# A helical minibinder against a HIT domain-containing protein

The surface covered by this binder lay on a HIT domain-containing protein and was built largely from loops, with contributions from helices and strands. It mixed aliphatic side chains with polar and charged ones.

Target sequence: MQGDTIFGKIVRGEIPTDFVYQDDLCVCIKDINPQAPVHLLVIPRKPIARLVDASPEDQALLGHLMLKAGEIARSAGCGDAFRLVINNGEQAGQTVFHLHLHILGNKVYTESGLGM

Starting minibinder, 70 residues: SLKVLKVFLKHFKKAKKAKFKKEFRKAFSKAYKKVEKEMKKEGMSFKERAKTYELLEVTFYAGRAALPEQ

Structure prediction before any mutation:
Amino acid sequence: MQGDTIFGKIVRGEIPTDFVYQDDLCVCIKDINPQAPVHLLVIPRKPIARLVDASPEDQALLGHLMLKAGEIARSAGCGDAFRLVINNGEQAGQTVFHLHLHILGNKVYTESGLGM
Amino acid sequence: SLKVLKVFLKHFKKAKKAKFKKEFRKAFSKAYKKVEKEMKKEGMSFKERAKTYELLEVTFYAGRAALPEQ
Repeated sequence: MQGDTIFGKIVRGEIPTDFVYQDDLCVCIKDINPQAPVHLLVIPRKPIARLVDASPEDQALLGHLMLKAGEIARSAGCGDAFRLVINNGEQAGQTVFHLHLHILGNKVYTESGLGM
Repeated sequence: SLKVLKVFLKHFKKAKKAKFKKEFRKAFSKAYKKVEKEMKKEGMSFKERAKTYELLEVTFYAGRAALPEQ
């Protein structure tokens, strides 16, 4: 059933949640278990399960998420340096099947550290 | 599983004592990590893990929202 995940409930306002950012298309919340000093989740209101489940009609939405991720990272003090990560599928670490983008900032990363 | 629930409740006690959002998140993150370790140890199915993650996330976001920033 679409929208029955925790992120679906959060974007619909069914769970009291502090939003770092919100608009008509997406919200941003803090990750429970931060992997960097700044660790935020950008979540579309539309219940797309995985990135690979998006369709061509979602192009404008996905572009919006990318632009907002940069805006939010800047507001969080890491606009000059952050990683944007999408885990697609269980074996890539996705635990909630509602598309979300991880913003990871205020941590020094290197090319050799792509695996974290 | 009963063991996973016990692990959660044991470590959630510190988060329940938090007065502010930052303290709560820090304590809850520790509880979250302990629960993940136990789920891995028990070899829980994907479906069982998903239900556990939902419990953790509902508890975290609702609990954090009820506390002052500072």

All structures and changes in binding described here were computed, not measured. Each variant was made from the best design so far and compared with it. Residues belong to the binder unless labelled as the target's.

## Along helix 3

The L56D mutation was predicted to compromise affinity for the target. Neither the starting design nor this variant could be placed reliably on the target, so contacts offered no explanation. Aspartate is a poorer helix former than leucine, which may have mattered in helix 3.

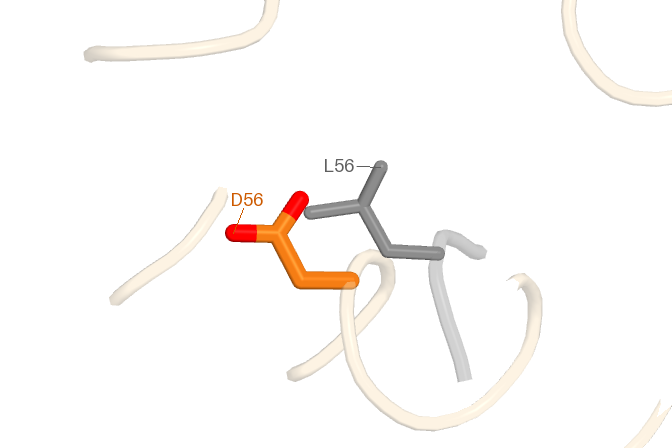
L56D, with the old side chain gray and the new one orange; target residues, blue in the close-ups, are too distant to be drawn here. These views use one predicted model apiece and draw its polar contacts as dashes; the description keeps to bonds found in a majority of the models.

As far as predicted binding went, Y53T was detrimental. It replaced a large aromatic side chain on helix 3 with a small, beta-branched one. Again there was no dependable pose from which to read a cause, and the starting design was kept.

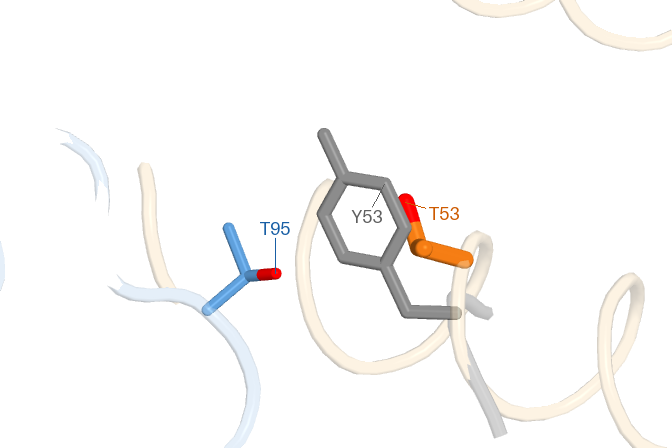
Y53T, shown with target T95.

The computed change in binding for R64H was a large increase, and the mutation was carried forward. The binder now took up a well-defined pose, with H64, late in helix 3, lying against target D18 and hydrogen bonding to it. Arginine can also pair with a carboxylate, so the advantage probably came from the fit of the shorter, more rigid histidine.

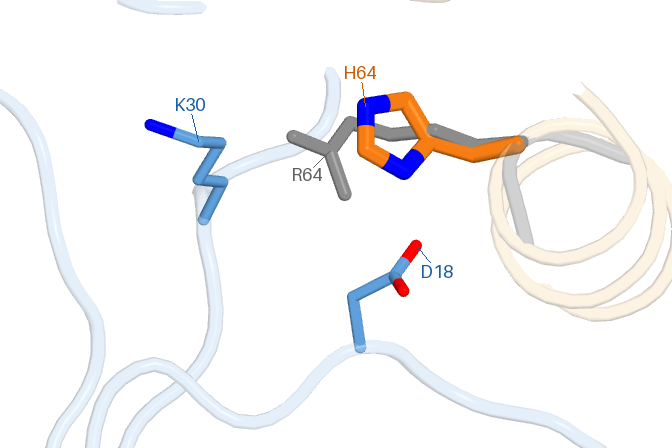
R64H, shown with target D18 and K30.

The F46Y variant was predicted to associate about as readily as the best design so far and was not retained. At the other end of helix 3, either ring rested against target E90 and F97. The site apparently had room for a hydroxyl but little use for it.

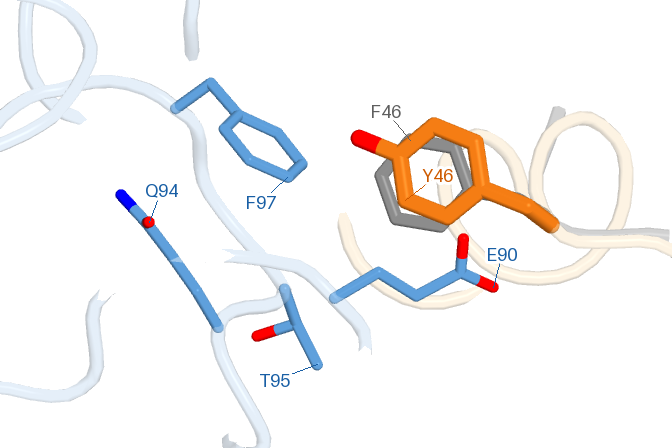
F46Y among target E90, Q94, T95 and F97.

The H64Y mutation lowered the modelled affinity. Tyrosine still lay against target D18 but made no hydrogen bond to it. Elsewhere, E57 gained contact with target I32, while K33 lost its packing on target N33. The likeliest reading was that histidine put a polar group at a suitable distance from the carboxylate and the longer tyrosine did not.

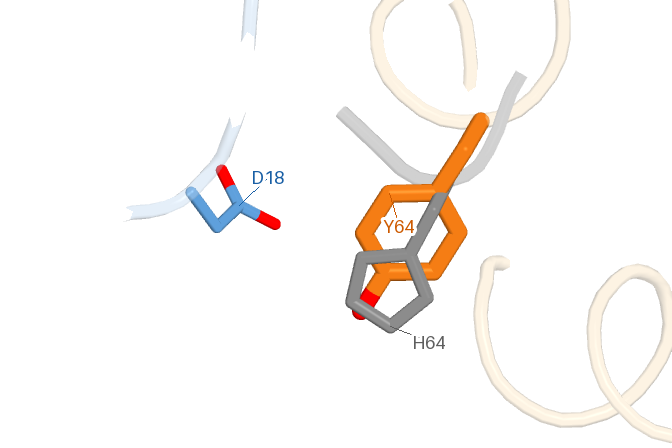
H64Y beside target D18.

## The middle of helix 3 and its neighbour on helix 2

For predicted binding, F60M was neutral, and phenylalanine stayed. Methionine kept the contact with target I32, although the pose shifted. E54 gained a hydrogen bond to the backbone of target I6, E57 reached target V96, and R25 moved from the like-charged target K30 to target I32, while K21 lost its salt bridge to target D18. These exchanges may have roughly cancelled.

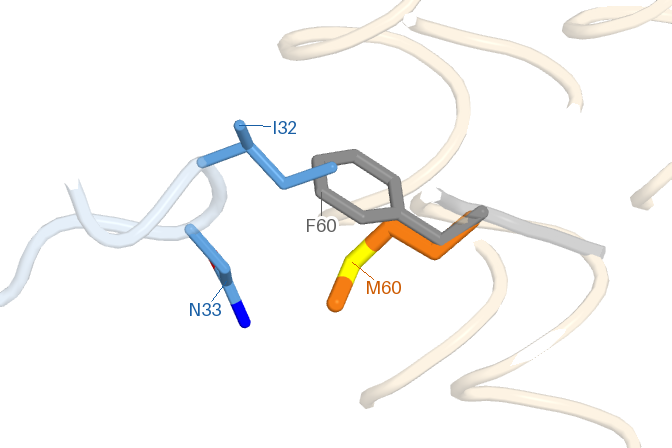
F60M with target I32 and N33, the old binder superimposed on the new pose.

Y61L brought a large decrease in computed binding. The tyrosine had packed against target I10, T17 and I29 while hydrogen bonding to the backbone of target K30. With leucine, the binder no longer had a reliable placement. Leucine lacks both the ring and the hydroxyl, so their separate contributions could not be judged.

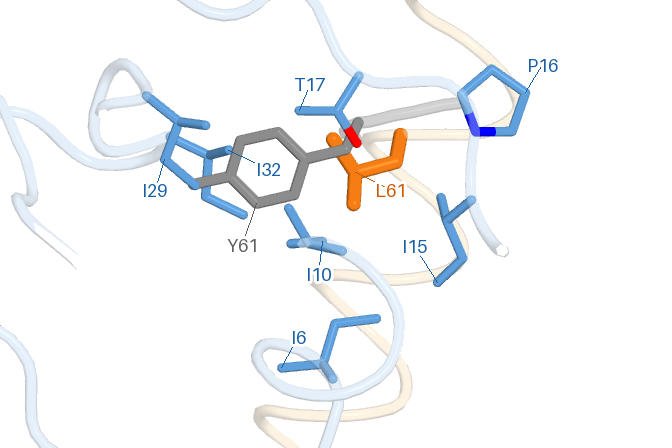
Y61L among target I6, I10, I15, P16, T17, I29 and I32.

The E57M variant was predicted to associate far more readily, and it became the best design so far. Glutamate had lain against target I6, whereas methionine touched both I6 and V96 of the target. Replacing a carboxylate with a flexible nonpolar chain plausibly suited this greasy patch. The gain came despite lost packing between F28 and target I32, K33 and target N33, and V58 and target I6.

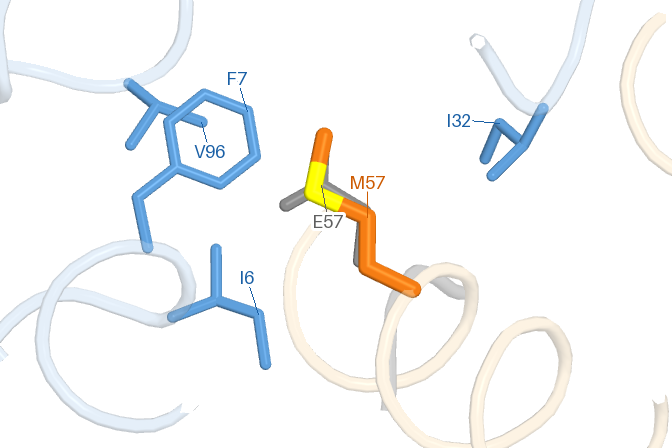
E57M with target I6, F7, I32 and V96.

The F60Y mutation weakened predicted affinity. Both rings packed against target I32, so the contacts did not account for the loss. One possibility was that the added hydroxyl became partly buried without finding a partner.

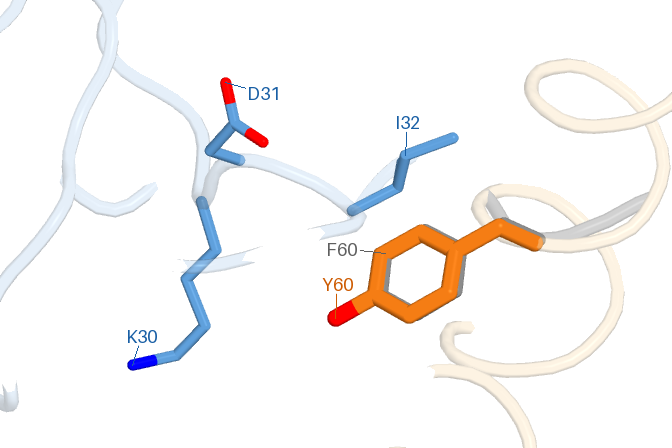
F60Y beside target K30, D31 and I32.

In terms of modelled binding, E54W was strongly detrimental. Glutamate had formed a salt bridge with target K9, and with tryptophan no convincing pose remained. The lost charge pair, the added bulk or both could have been responsible. Although E54 sat only a helical turn from position 57, trading its charge for a hydrophobic side chain had the opposite effect.

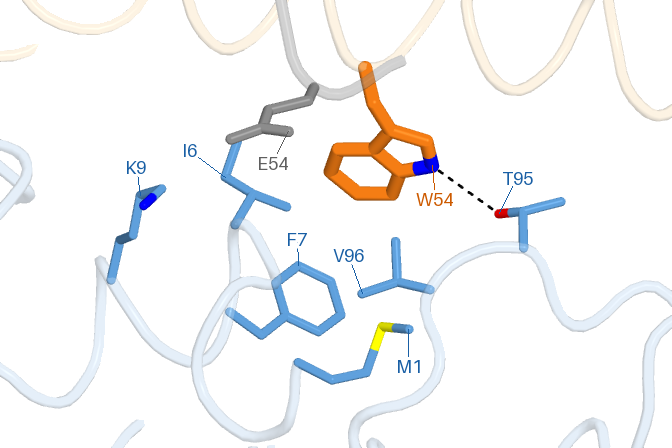
E54W among target M1, I6, F7, K9, T95 and V96.

The predicted effect of F28V, on helix 2, was a large drop in binding. Phenylalanine had only grazed target I32, and valine actually packed against it. M57 also gained target F7, and V58 gained target I6 and I15. However, R25 came away from target K30, F60 left target I32, and H64 lost its hydrogen bond to target D18. The large ring may therefore have served mainly to hold other binder residues in position.

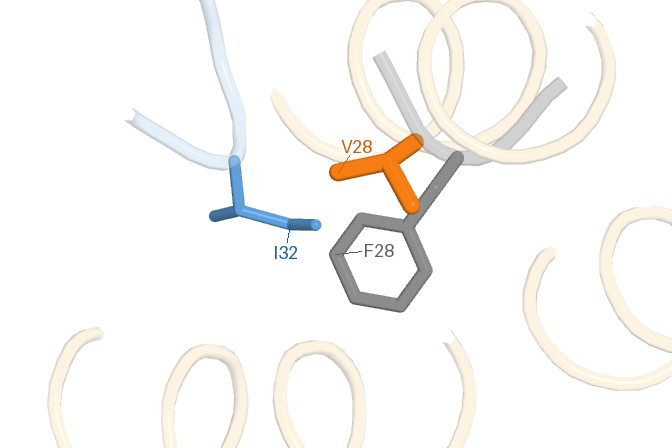
F28V beside target I32.

The F60E variant was expected to associate far less readily than the best design so far. Phenylalanine had covered target I32, but the glutamate variant could not be placed with confidence. An isoleucine side chain offers a carboxylate nothing in return for the water it sheds, which probably explained the poor match.

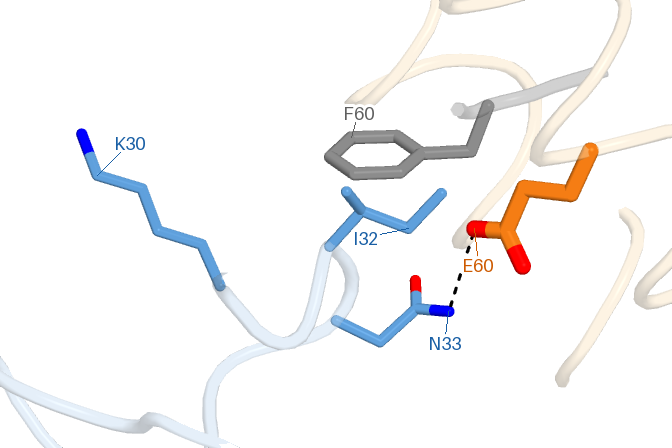
F60E with target K30, I32 and N33.

## The flanks and centre of the helix 3 face

The A50L mutation left predicted affinity about where it was and was not kept. Alanine had made no consistent contact, while leucine reached target T95 and F97. F28 also picked up target I32 and V58 target I6, as Y61 lost its contact with target I32. Covering more of the target was evidently not enough in itself.

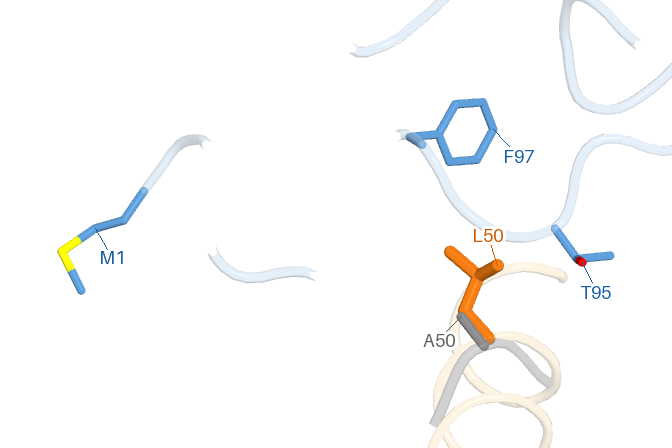
A50L with target M1, T95 and F97.

As for computed binding, M57L was detrimental. Leucine kept the contact with target I6 but exchanged target V96 for target I32, which Y61 no longer touched. F28, K33 and V58 regained the packing they had lost with E57M, without making up the difference. Since both side chains are nonpolar, methionine's advantage probably lay in its unbranched shape and longer reach.

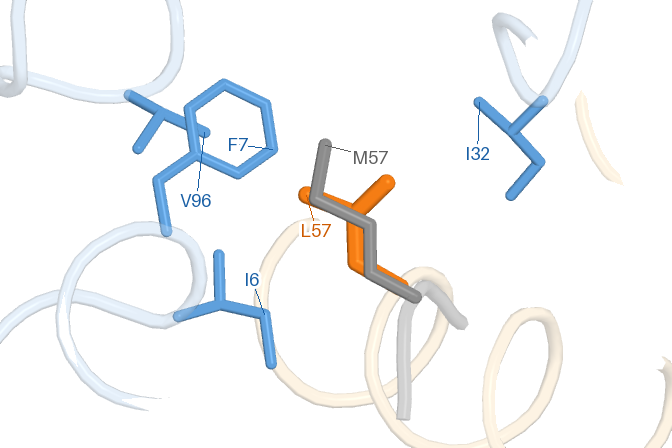
M57L among target I6, F7, I32 and V96.

A62L produced essentially no change in modelled binding, and alanine was retained. Leucine turned a glancing approach to target I15 and P16 into real packing. At the same time, R49 lost its salt bridge to target E90, and A65 lost both its packing on target T17 and its backbone hydrogen bond to target D18. Those losses may have offset the local gain.

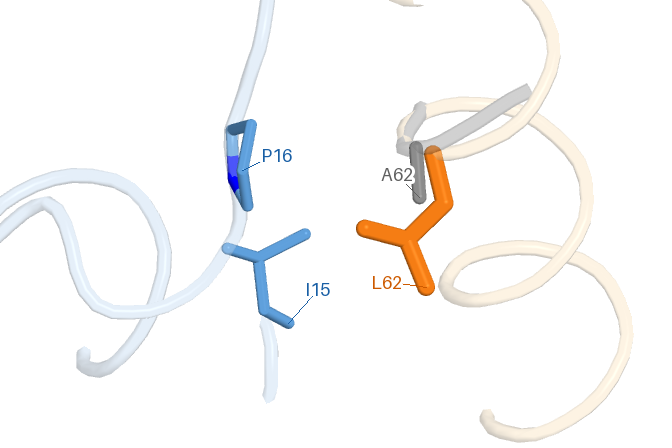
A62L beside target I15 and P16.

The A65S variant was predicted to bind about as readily as the best design so far and was not carried forward. Serine preserved the packing against target P16 and T17 and the backbone hydrogen bond to target D18, while F28 gained contact with target I32. Either small side chain seemed to suit this close approach to the loop.

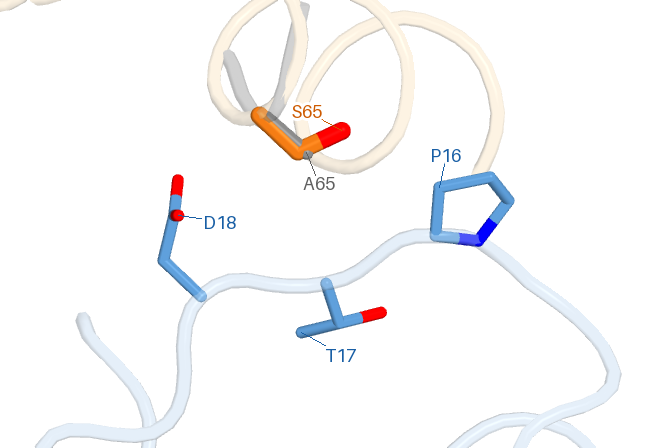
A65S with target P16, T17 and D18.

The V58I mutation had little effect on predicted affinity, so valine stayed. The extra carbon brought a side chain that had only brushed target I6 and I15 into firmer contact with both. The contacts did not reveal why this brought no benefit.

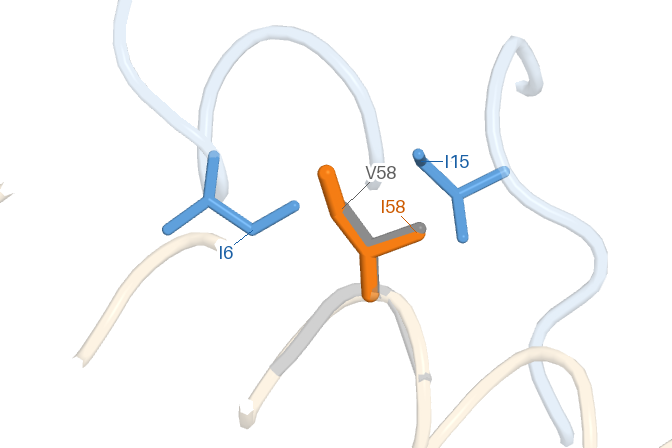
V58I with target I6 and I15.

Where predicted binding was concerned, F60V was very damaging. Valine still touched target I32, as F24 and R25 now did too, and R25 also reached target P34. However, Y32 lost target I32 and N33, and the salt bridge from R49 to target E90 disappeared. Given the earlier tolerance of methionine and the losses with tyrosine and glutamate, position 60 appeared to need a side chain that was both large and nonpolar.

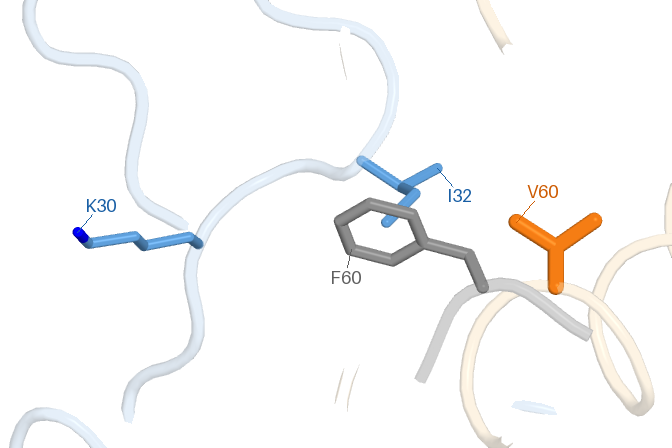
F60V beside target K30 and I32.

## The rim of helix 2

The computed change in binding for E36Q was an increase, and the mutation was kept. Glutamate and glutamine alike only skimmed target N33, so direct contact did not explain it. Elsewhere, F28 and M57 gained packing on target I32, Y61 lost it, and R49 lost its salt bridge to target E90. Removing a charge at the rim may have let the binder settle a little differently.

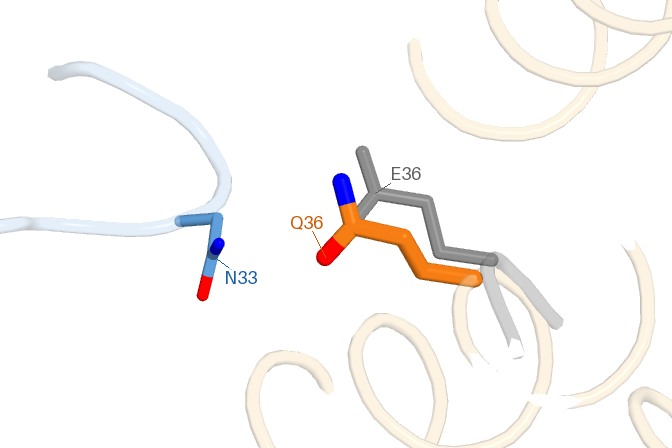
E36Q beside target N33.

## The interface as a whole

The best design overall carried E36Q+E57M+R64H. It had a confidently modelled interface and was predicted to bind far better than the starting design.

Final sequence: SLKVLKVFLKHFKKAKKAKFKKEFRKAFSKAYKKVQKEMKKEGMSFKERAKTYELLMVTFYAGHAALPEQ

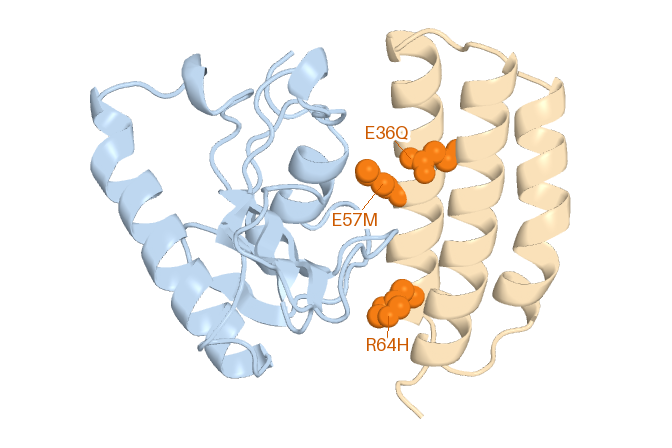
The final complex, with the target pale blue, the binder pale orange and the side chains changed by E36Q+E57M+R64H as orange spheres.

Helix 3 spanned the site, from F46 against target E90, T95 and F97 to A65 against target P16 and T17. Helix 2 ran alongside, with K21 forming a salt bridge to target D18, F28 and Y32 covering target I32, and S29 and K33 hydrogen bonding to target N33.

The predictions favored a hydrophobic centre bordered by well-placed polar groups. That meant a long, flexible methionine at 57 over target I6, I32 and V96, a large nonpolar residue at 60 against target I32, and a tyrosine at 61 that could both pack and hydrogen bond to the target backbone. Around these, they favored histidine at 64 for target D18, glutamate at 54 for target K9, phenylalanine at 28, and glutamine over glutamate at 36. Extra bulk at 46, 50, 58, 62 or 65 was tolerated without reward. On the same computed evidence, the things to avoid were a carboxylate at 57 or 60, valine in place of the ring at 28 or 60, leucine at 57 or 61, tyrosine at 60, and substitutions that gave up the polar contacts of 54, 61 or 64.